Binder changes at the surface of a very short patch repair endonuclease

The binder covers a helix, a neighboring strand and nearby loops on the very short patch repair endonuclease from Coriobacteriales. This surface mixes nonpolar patches with many charged side chains, especially arginines. The binder is a 68-residue miniprotein with four strands and a helix.

Target sequence: MTSLATRHVMQANKSEDTKPELRVREALRAAGYPGYRLHWKKAAGRPDICYPGRKVAIFVNGCFWHRCPHCDLRMPKSNVEFWEAKFNRNRARDERDQVLLMEDGWTVVVVWECHLKGERFEPTMRDVVTQVERAGGAGTHAGRIVEAGSLPGWRLRTIRSGRHASGHYR

Starting binder sequence: MVRFIMRVGDVYVFEYIDPRGNGYNINVFEHRGRIAILVPPKKATARLTDEEFDELVAELVALFRELQ

Structure prediction before any mutation:
């Protein structure tokens, strides 16, 4: 029979080896919020995890591919123009989807994988759970984009575009 | 200093260098009659002031409209 210590090590190793998304889902279930959808087709960007009734969308971003602003990420050493364009395409898609969701009244929660490591995991998940709790279900509330983990977030501004040359913009 | 880099669908990507030399890639697009401007966070020690942000937004809006 496997010792308790052996089972804990195996469970810990498995948890450390799992995708960041899975760790977030497990923490959400443990916090009492098991009713999420995964990659829900009806939400812009098909968020990794979402609660349609609460209008909460959670994106769990790998730092390298999504170009985490908090990590000191190096560029690939060759084909720099190719990689810059590829990363710009990824960021453009991510951010467009987030704004579309926000404008539809969703709370968009961005979680970087670096914020899920070590001692940062617990405060990051506390922020995520707080956003799910705060949303509280269906209803009219302003959308927003937040970053979990108590780091400074994005600065977003929207301005009326005005399609005439009149220039009456706000 | 702001310059246009590239277009990805309806998203216009700009590079901004702030007065301290920090570089930003900023996405600008229009949706539902509004221009959305998203400025990514920087490390905790490198932040735009409100004045810098307002000036950046004004410049981005002007450039975005010109590119339409």

All structures here, and all verdicts on whether a change helps, harms or leaves binding alone, come from computation rather than measurement. Each mutant is made from and compared with the working design, meaning the best so far. Changes are always in the binder, and residues numbered 69 or higher belong to the target.

1. What does E30L, in the binder's third strand, do to predicted binding? Result: It is reduced. E30 rests against target S161, hydrogen-bonds to it and forms a salt bridge with R163. Leucine can supply neither polar interaction, which may explain the decline, although the mutant cannot be placed reliably on the target. The starting sequence remains the working design.

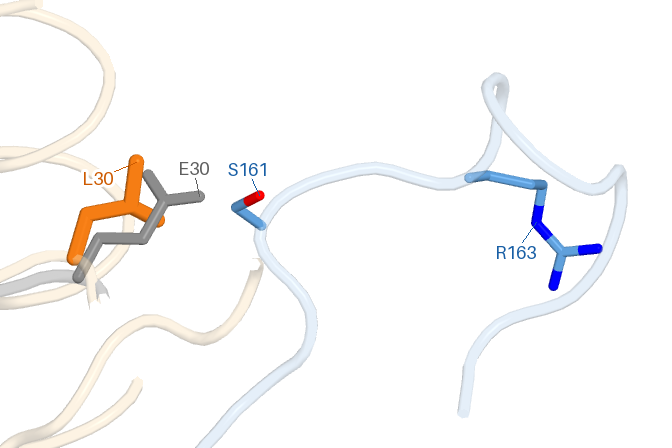
E30L is shown near target S161 and R163, with the old side chain gray, the new one orange and target residues blue. In every panel, a dashed line is a polar contact in that particular model; the text goes by what most predictions agree on, which may be fewer bonds.

2. How does G33K/R34K fare, where a loop leads into the fourth strand? Result: It ranks far worse and is set aside. The G33 backbone hydrogen-bonds to target S161, while R34 touches and hydrogen-bonds to T158. The mutant's position is uncertain. Lysine might strain the loop at 33 or fail to reproduce arginine's bonds at 34, but the two effects cannot be separated.

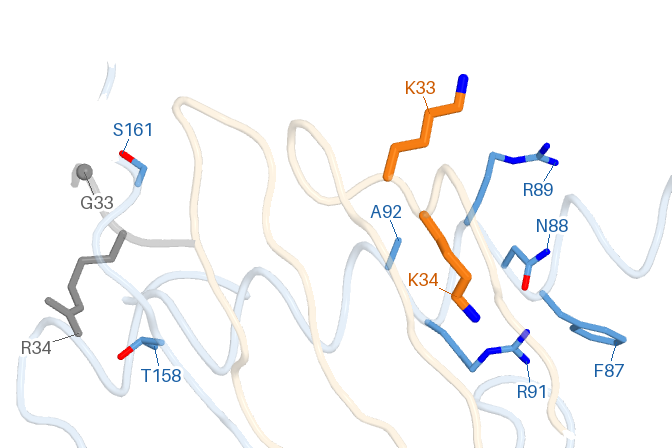
G33K/R34K is overlaid on the earlier pose, with target residues including T158 and S161.

3. What follows from M6S/D50G, in the first strand and the helix? Result: Predicted binding is greatly reduced, and neither change is kept. M6 lies against target A85 and N88, and D50 pairs with the positive charge of R155. No dependable complex emerges for the mutant. Serine offers less packing surface and glycine cannot form the salt bridge, so either loss could contribute.

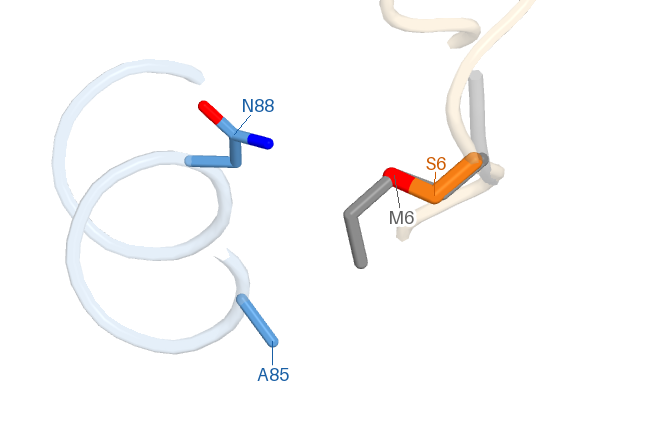
M6S is shown with target A85 and N88.

4. Where does V11E/N25Q, in the second and third strands, rank? Result: It ranks far worse and is dropped. V11 sits against target A92 and R96, and N25 hydrogen-bonds to N88. With no trustworthy placement of the mutant, explanations are tentative: glutamate may bring charge into a snug packing site, and the longer glutamine may overshoot its partner.

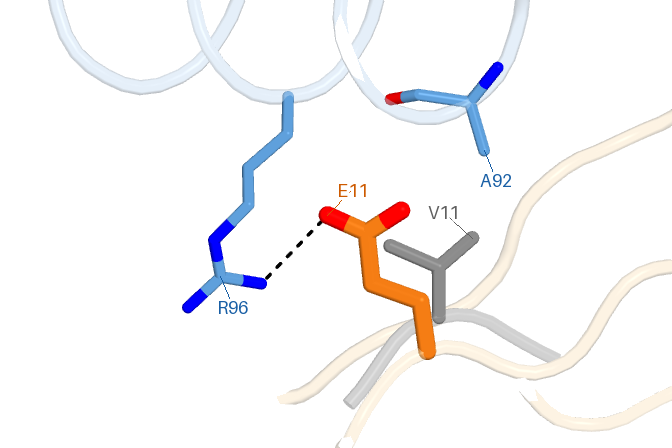
V11E is shown with target A92 and R96.

5. What is the effect of the loop change G33R on its own? Result: The mutant is a far poorer predicted binder, so G33 stays. Glycine makes backbone hydrogen bonds with target S161, whereas the arginine version has no well-defined bound position. Glycine can adopt backbone angles that other residues resist. A need for that freedom, or simply a lack of room, would fit both this mutant and the one containing G33K.

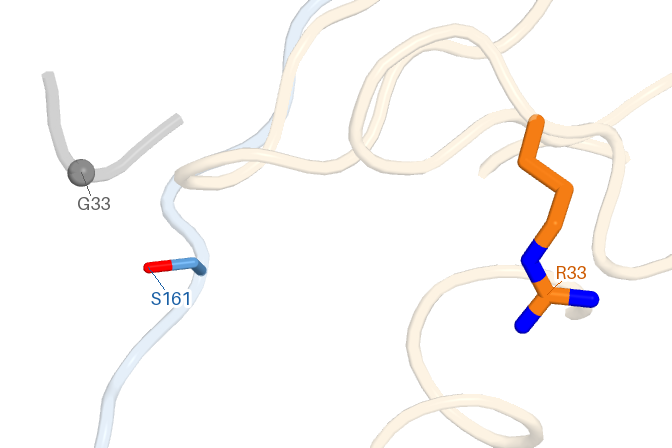
G33R is overlaid on the earlier pose beside target S161.

6. How does V8R/E30S, in the first and third strands, compare? Result: It is computed to be strongly unfavorable and is discarded. V8 nestles against target R89 and A92, and E30 engages S161 and R163. The new contacts cannot be read with confidence. Arginine could crowd or repel R89, and serine gives up the charge at 30, but neither can be singled out.

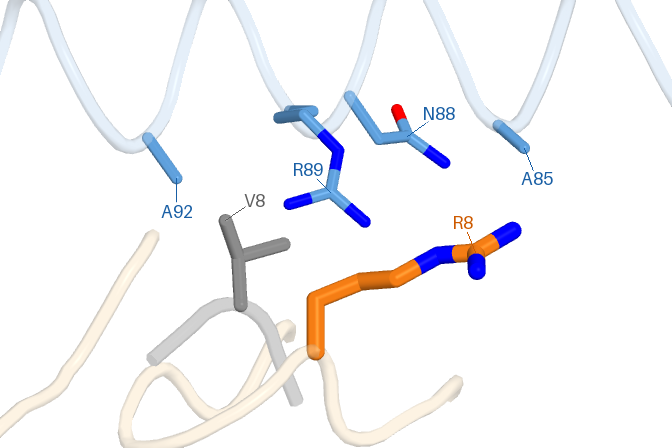
V8R is shown with target A85, N88, R89 and A92.

7. What happens with I37V, in the fourth strand? Result: Predicted binding is greatly improved, and this becomes the working design. Both isoleucine and valine make a backbone hydrogen bond with the backbone of target R157, while elsewhere the salt bridge from binder E30 to R163 disappears. These contacts do not explain the gain. Possibly valine, one carbon smaller but still well suited to a strand, lets the two chains fit together more easily.

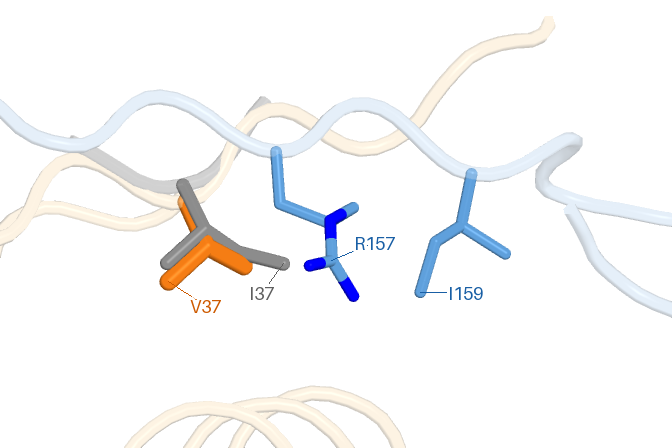
I37V is shown with target R157 and I159.

8. How is predicted binding affected by N25D, in the third strand? Result: It is reduced, and N25 is retained. Asparagine hydrogen-bonds to target N88, whereas aspartate only grazes N88 and R91. Aspartate has a similar shape but lacks the amide's hydrogen-bond donor, which may matter here. Binder R34 also ceases to lie near the like-charged target R160, evidently without making up the difference.

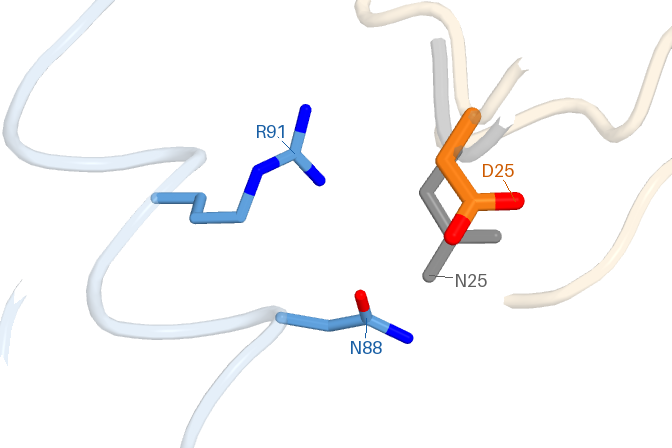
N25D is shown with target N88 and R91.

9. What comes of F53W, in the binder's helix? Result: It ranks far worse, so F53 stays. Phenylalanine lies against target R155 and R157, and tryptophan reaches L156 as well. Binder E30 regains its salt bridge and L38 meets target W154, while P41 leaves P69. The contacts offer no clear reason for so large a drop, though the bigger ring may fit awkwardly beside the paired strands.

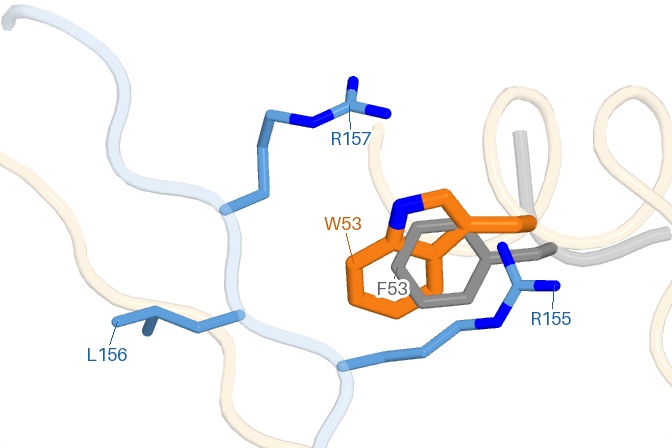
F53W is shown with target R155, L156 and R157.

10. How does N27F, in the third strand, turn out? Result: It is a far poorer predicted binder and is not kept. N27 touches target A92 and hydrogen-bonds to E95. Phenylalanine contacts R91, A92 and E95, and binder L38, P40 and F53 gain packing too, but that hydrogen bond is gone. Covering the charged E95 with a nonpolar ring plausibly costs more than the extra packing returns.

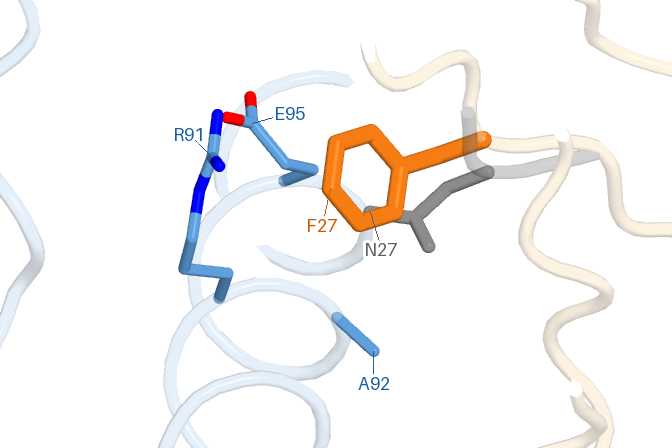
N27F is shown with target R91, A92 and E95.

11. What does V57W do in the helix? Result: It is computed to be strongly unfavorable, and V57 remains. Valine touches target R157, and tryptophan extends to I159 too. Binder I35 and V61 also meet I159, and E30 pairs with R163 again. Added contacts leave the decline unexplained, although excess bulk between the binder's helix and the target's strand is a possibility.

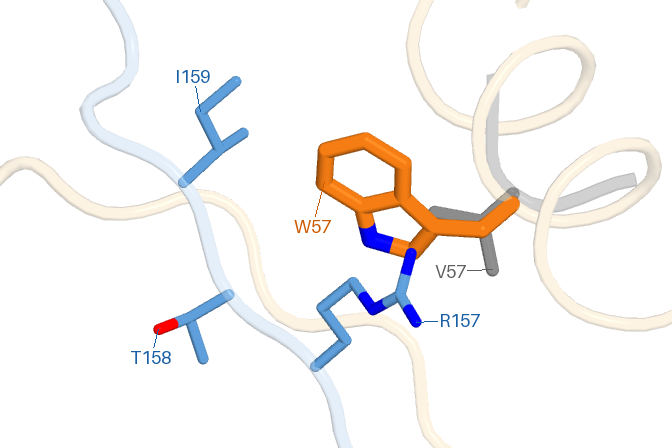
V57W is shown with target R157, T158 and I159.

12. How does M6E/E15S, in the first two strands, fare? Result: Predicted binding is greatly reduced, and the pair is dropped. In the working design M6 leans on target N88, and glutamate trades that packing for a hydrogen bond. Position 15 has no lasting target contact in either form, while binder L38 gains one with W154. Losing methionine's nonpolar surface may hurt, but E15S could also affect the binder's own sheet.

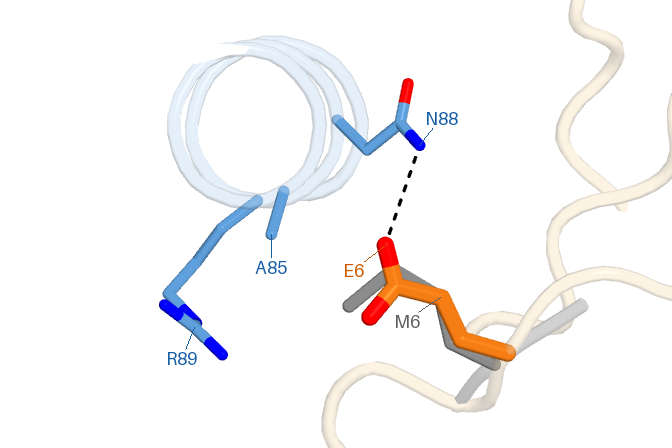
M6E is shown with target A85, N88 and R89.

13. What is the effect of A36H, in the fourth strand? Result: It ranks better and becomes the working design. Alanine only brushes target V99 and L156 through T158. Histidine fits against V99, E103 and T158 and hydrogen-bonds to the latter two, although binder R34 loses a hydrogen bond to T158. The polar ring appears to fill space between the target's helix and strand while finding a partner on each.

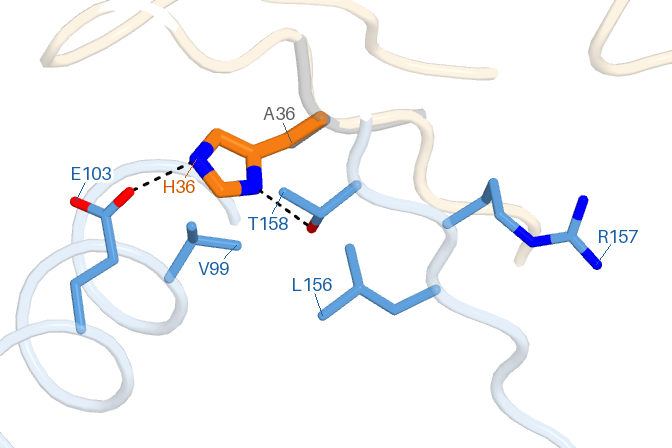
A36H is shown with target V99, E103, L156, R157 and T158.

14. Where does M6E/H36P, in the first and fourth strands, rank? Result: It ranks worse, so M6 and H36 stay. Glutamate touches and hydrogen-bonds to target N88 but lacks methionine's contact with A85. Proline keeps only V99 from histidine's partners, giving up the bonds to E103 and T158. Packing elsewhere is both gained and lost. Proline's lack of hydrogen-bond donors is a plausible cause, but M6E may share responsibility.

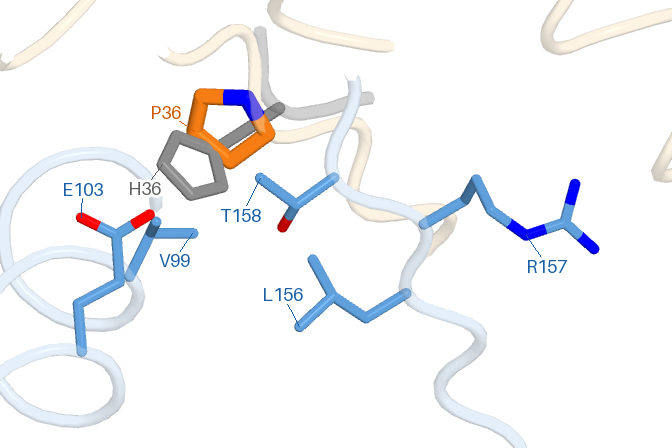
H36P is shown with target V99, E103, L156, R157 and T158.

15. What follows from E55R, a charge reversal in the helix? Result: Predicted binding is essentially unchanged. Neither glutamate nor arginine maintains contact with the target, which probably explains why the sign of the charge matters so little here. The working design keeps E55.

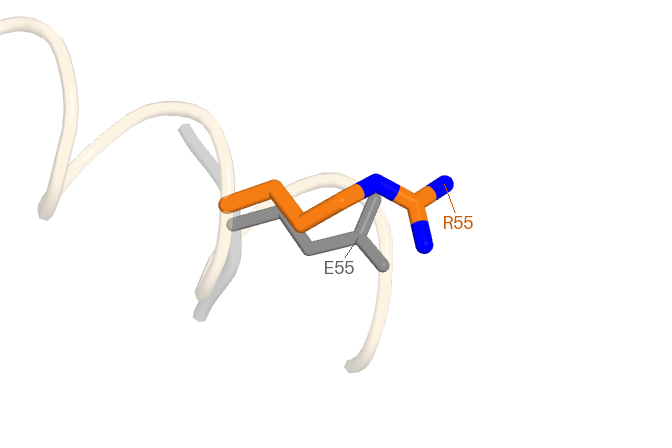
E55R is shown with no target residue close enough to be drawn.

16. How does V37W/K43L, in the fourth strand and the following loop, compare? Result: It is a far poorer predicted binder and is set aside. Tryptophan contacts target I159 but lacks valine's backbone bond to R157, and leucine loses lysine's salt bridge with D72. The binder shifts, bringing V39 against R157 while E30 parts from S161 and H31 loses its bond to E103. Crowding at 37 would fit valine's advantage over isoleucine, though K43L may also contribute.

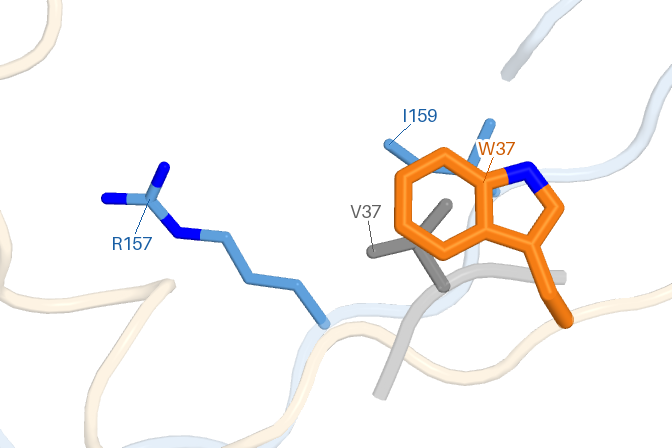
V37W is shown with target R157 and I159.

17. What happens with N25R/L38E, in the third and fourth strands? Result: It is computed to be strongly unfavorable, and neither change is kept. N25 hydrogen-bonds to target N88, and L38 lies against E95, V99 and L156. The mutant's bound arrangement is unresolved. Glutamate may be ill suited to a partly nonpolar site beside the negative E95, and arginine may be too long at 25.

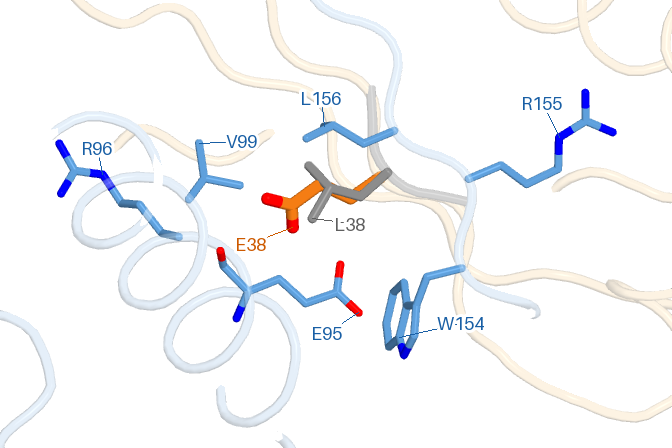
L38E is overlaid on the earlier pose, with target residues including E95, V99, W154 and L156.

18. What does V39A/P40M do in the fourth strand? Result: Predicted binding is greatly improved, and both changes are carried forward. Alanine preserves valine's backbone bond to target R155, and methionine, like proline, rests on W154. Elsewhere, binder V13 meets N88 and N25 switches its hydrogen bond from N88 to R91, while L38 leaves V99 and P41 leaves P69. A smaller side chain and a more flexible neighbor may let the sheet settle differently, but neither change can be credited alone.

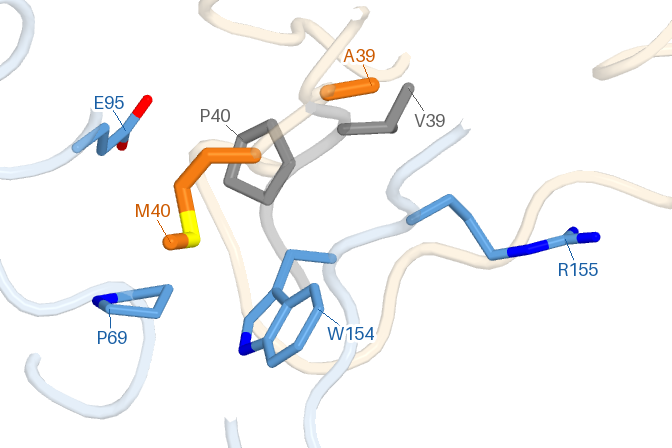
V39A/P40M is shown with target P69, E95, W154 and R155.

The best design overall carries A36H/I37V/V39A/P40M. It ranks far better than the start, and its interface is predicted with confidence.

Final binder sequence: MVRFIMRVGDVYVFEYIDPRGNGYNINVFEHRGRIHVLAMPKKATARLTDEEFDELVAELVALFRELQ

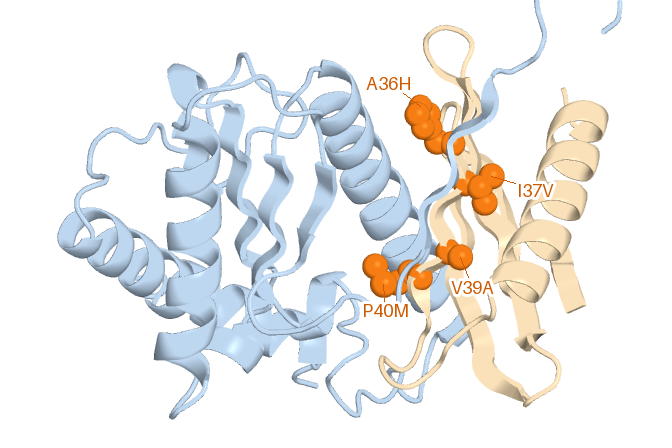
The whole final complex is shown with the target pale blue, the binder pale orange and side chains that differ from the start as orange spheres.

The predictions favor a binder that pairs its fourth strand with the target's strand, through backbone bonds from I35, V37 and A39 to target I159, R157 and R155. Along this edge they prefer glycine at 33, a hydrogen-bonding histidine at 36, compact valine at 37, and alanine at 39 together with methionine at 40. The best design also keeps nonpolar L38 against target L156.

Facing the target's helix, the favored binder offers nonpolar side chains at 6, 8, 11 and 29, and small neutral amides at 25 and 27. Around them, E30, D10, D50 and D54 pair with target arginines, and R32 and K43 with target aspartates. Of these charged residues only E30 is changed alone, so the others' individual worth is uncertain.

The predictions argue against tryptophan at 53 or 57, a long basic side chain at 33, aspartate at 25, and nonpolar replacements for the polar contacts at 27 and 30. On this surface, touching more of the target does not by itself improve predicted binding, and added bulk appears to suit best where there is room for it and polar groups keep their partners.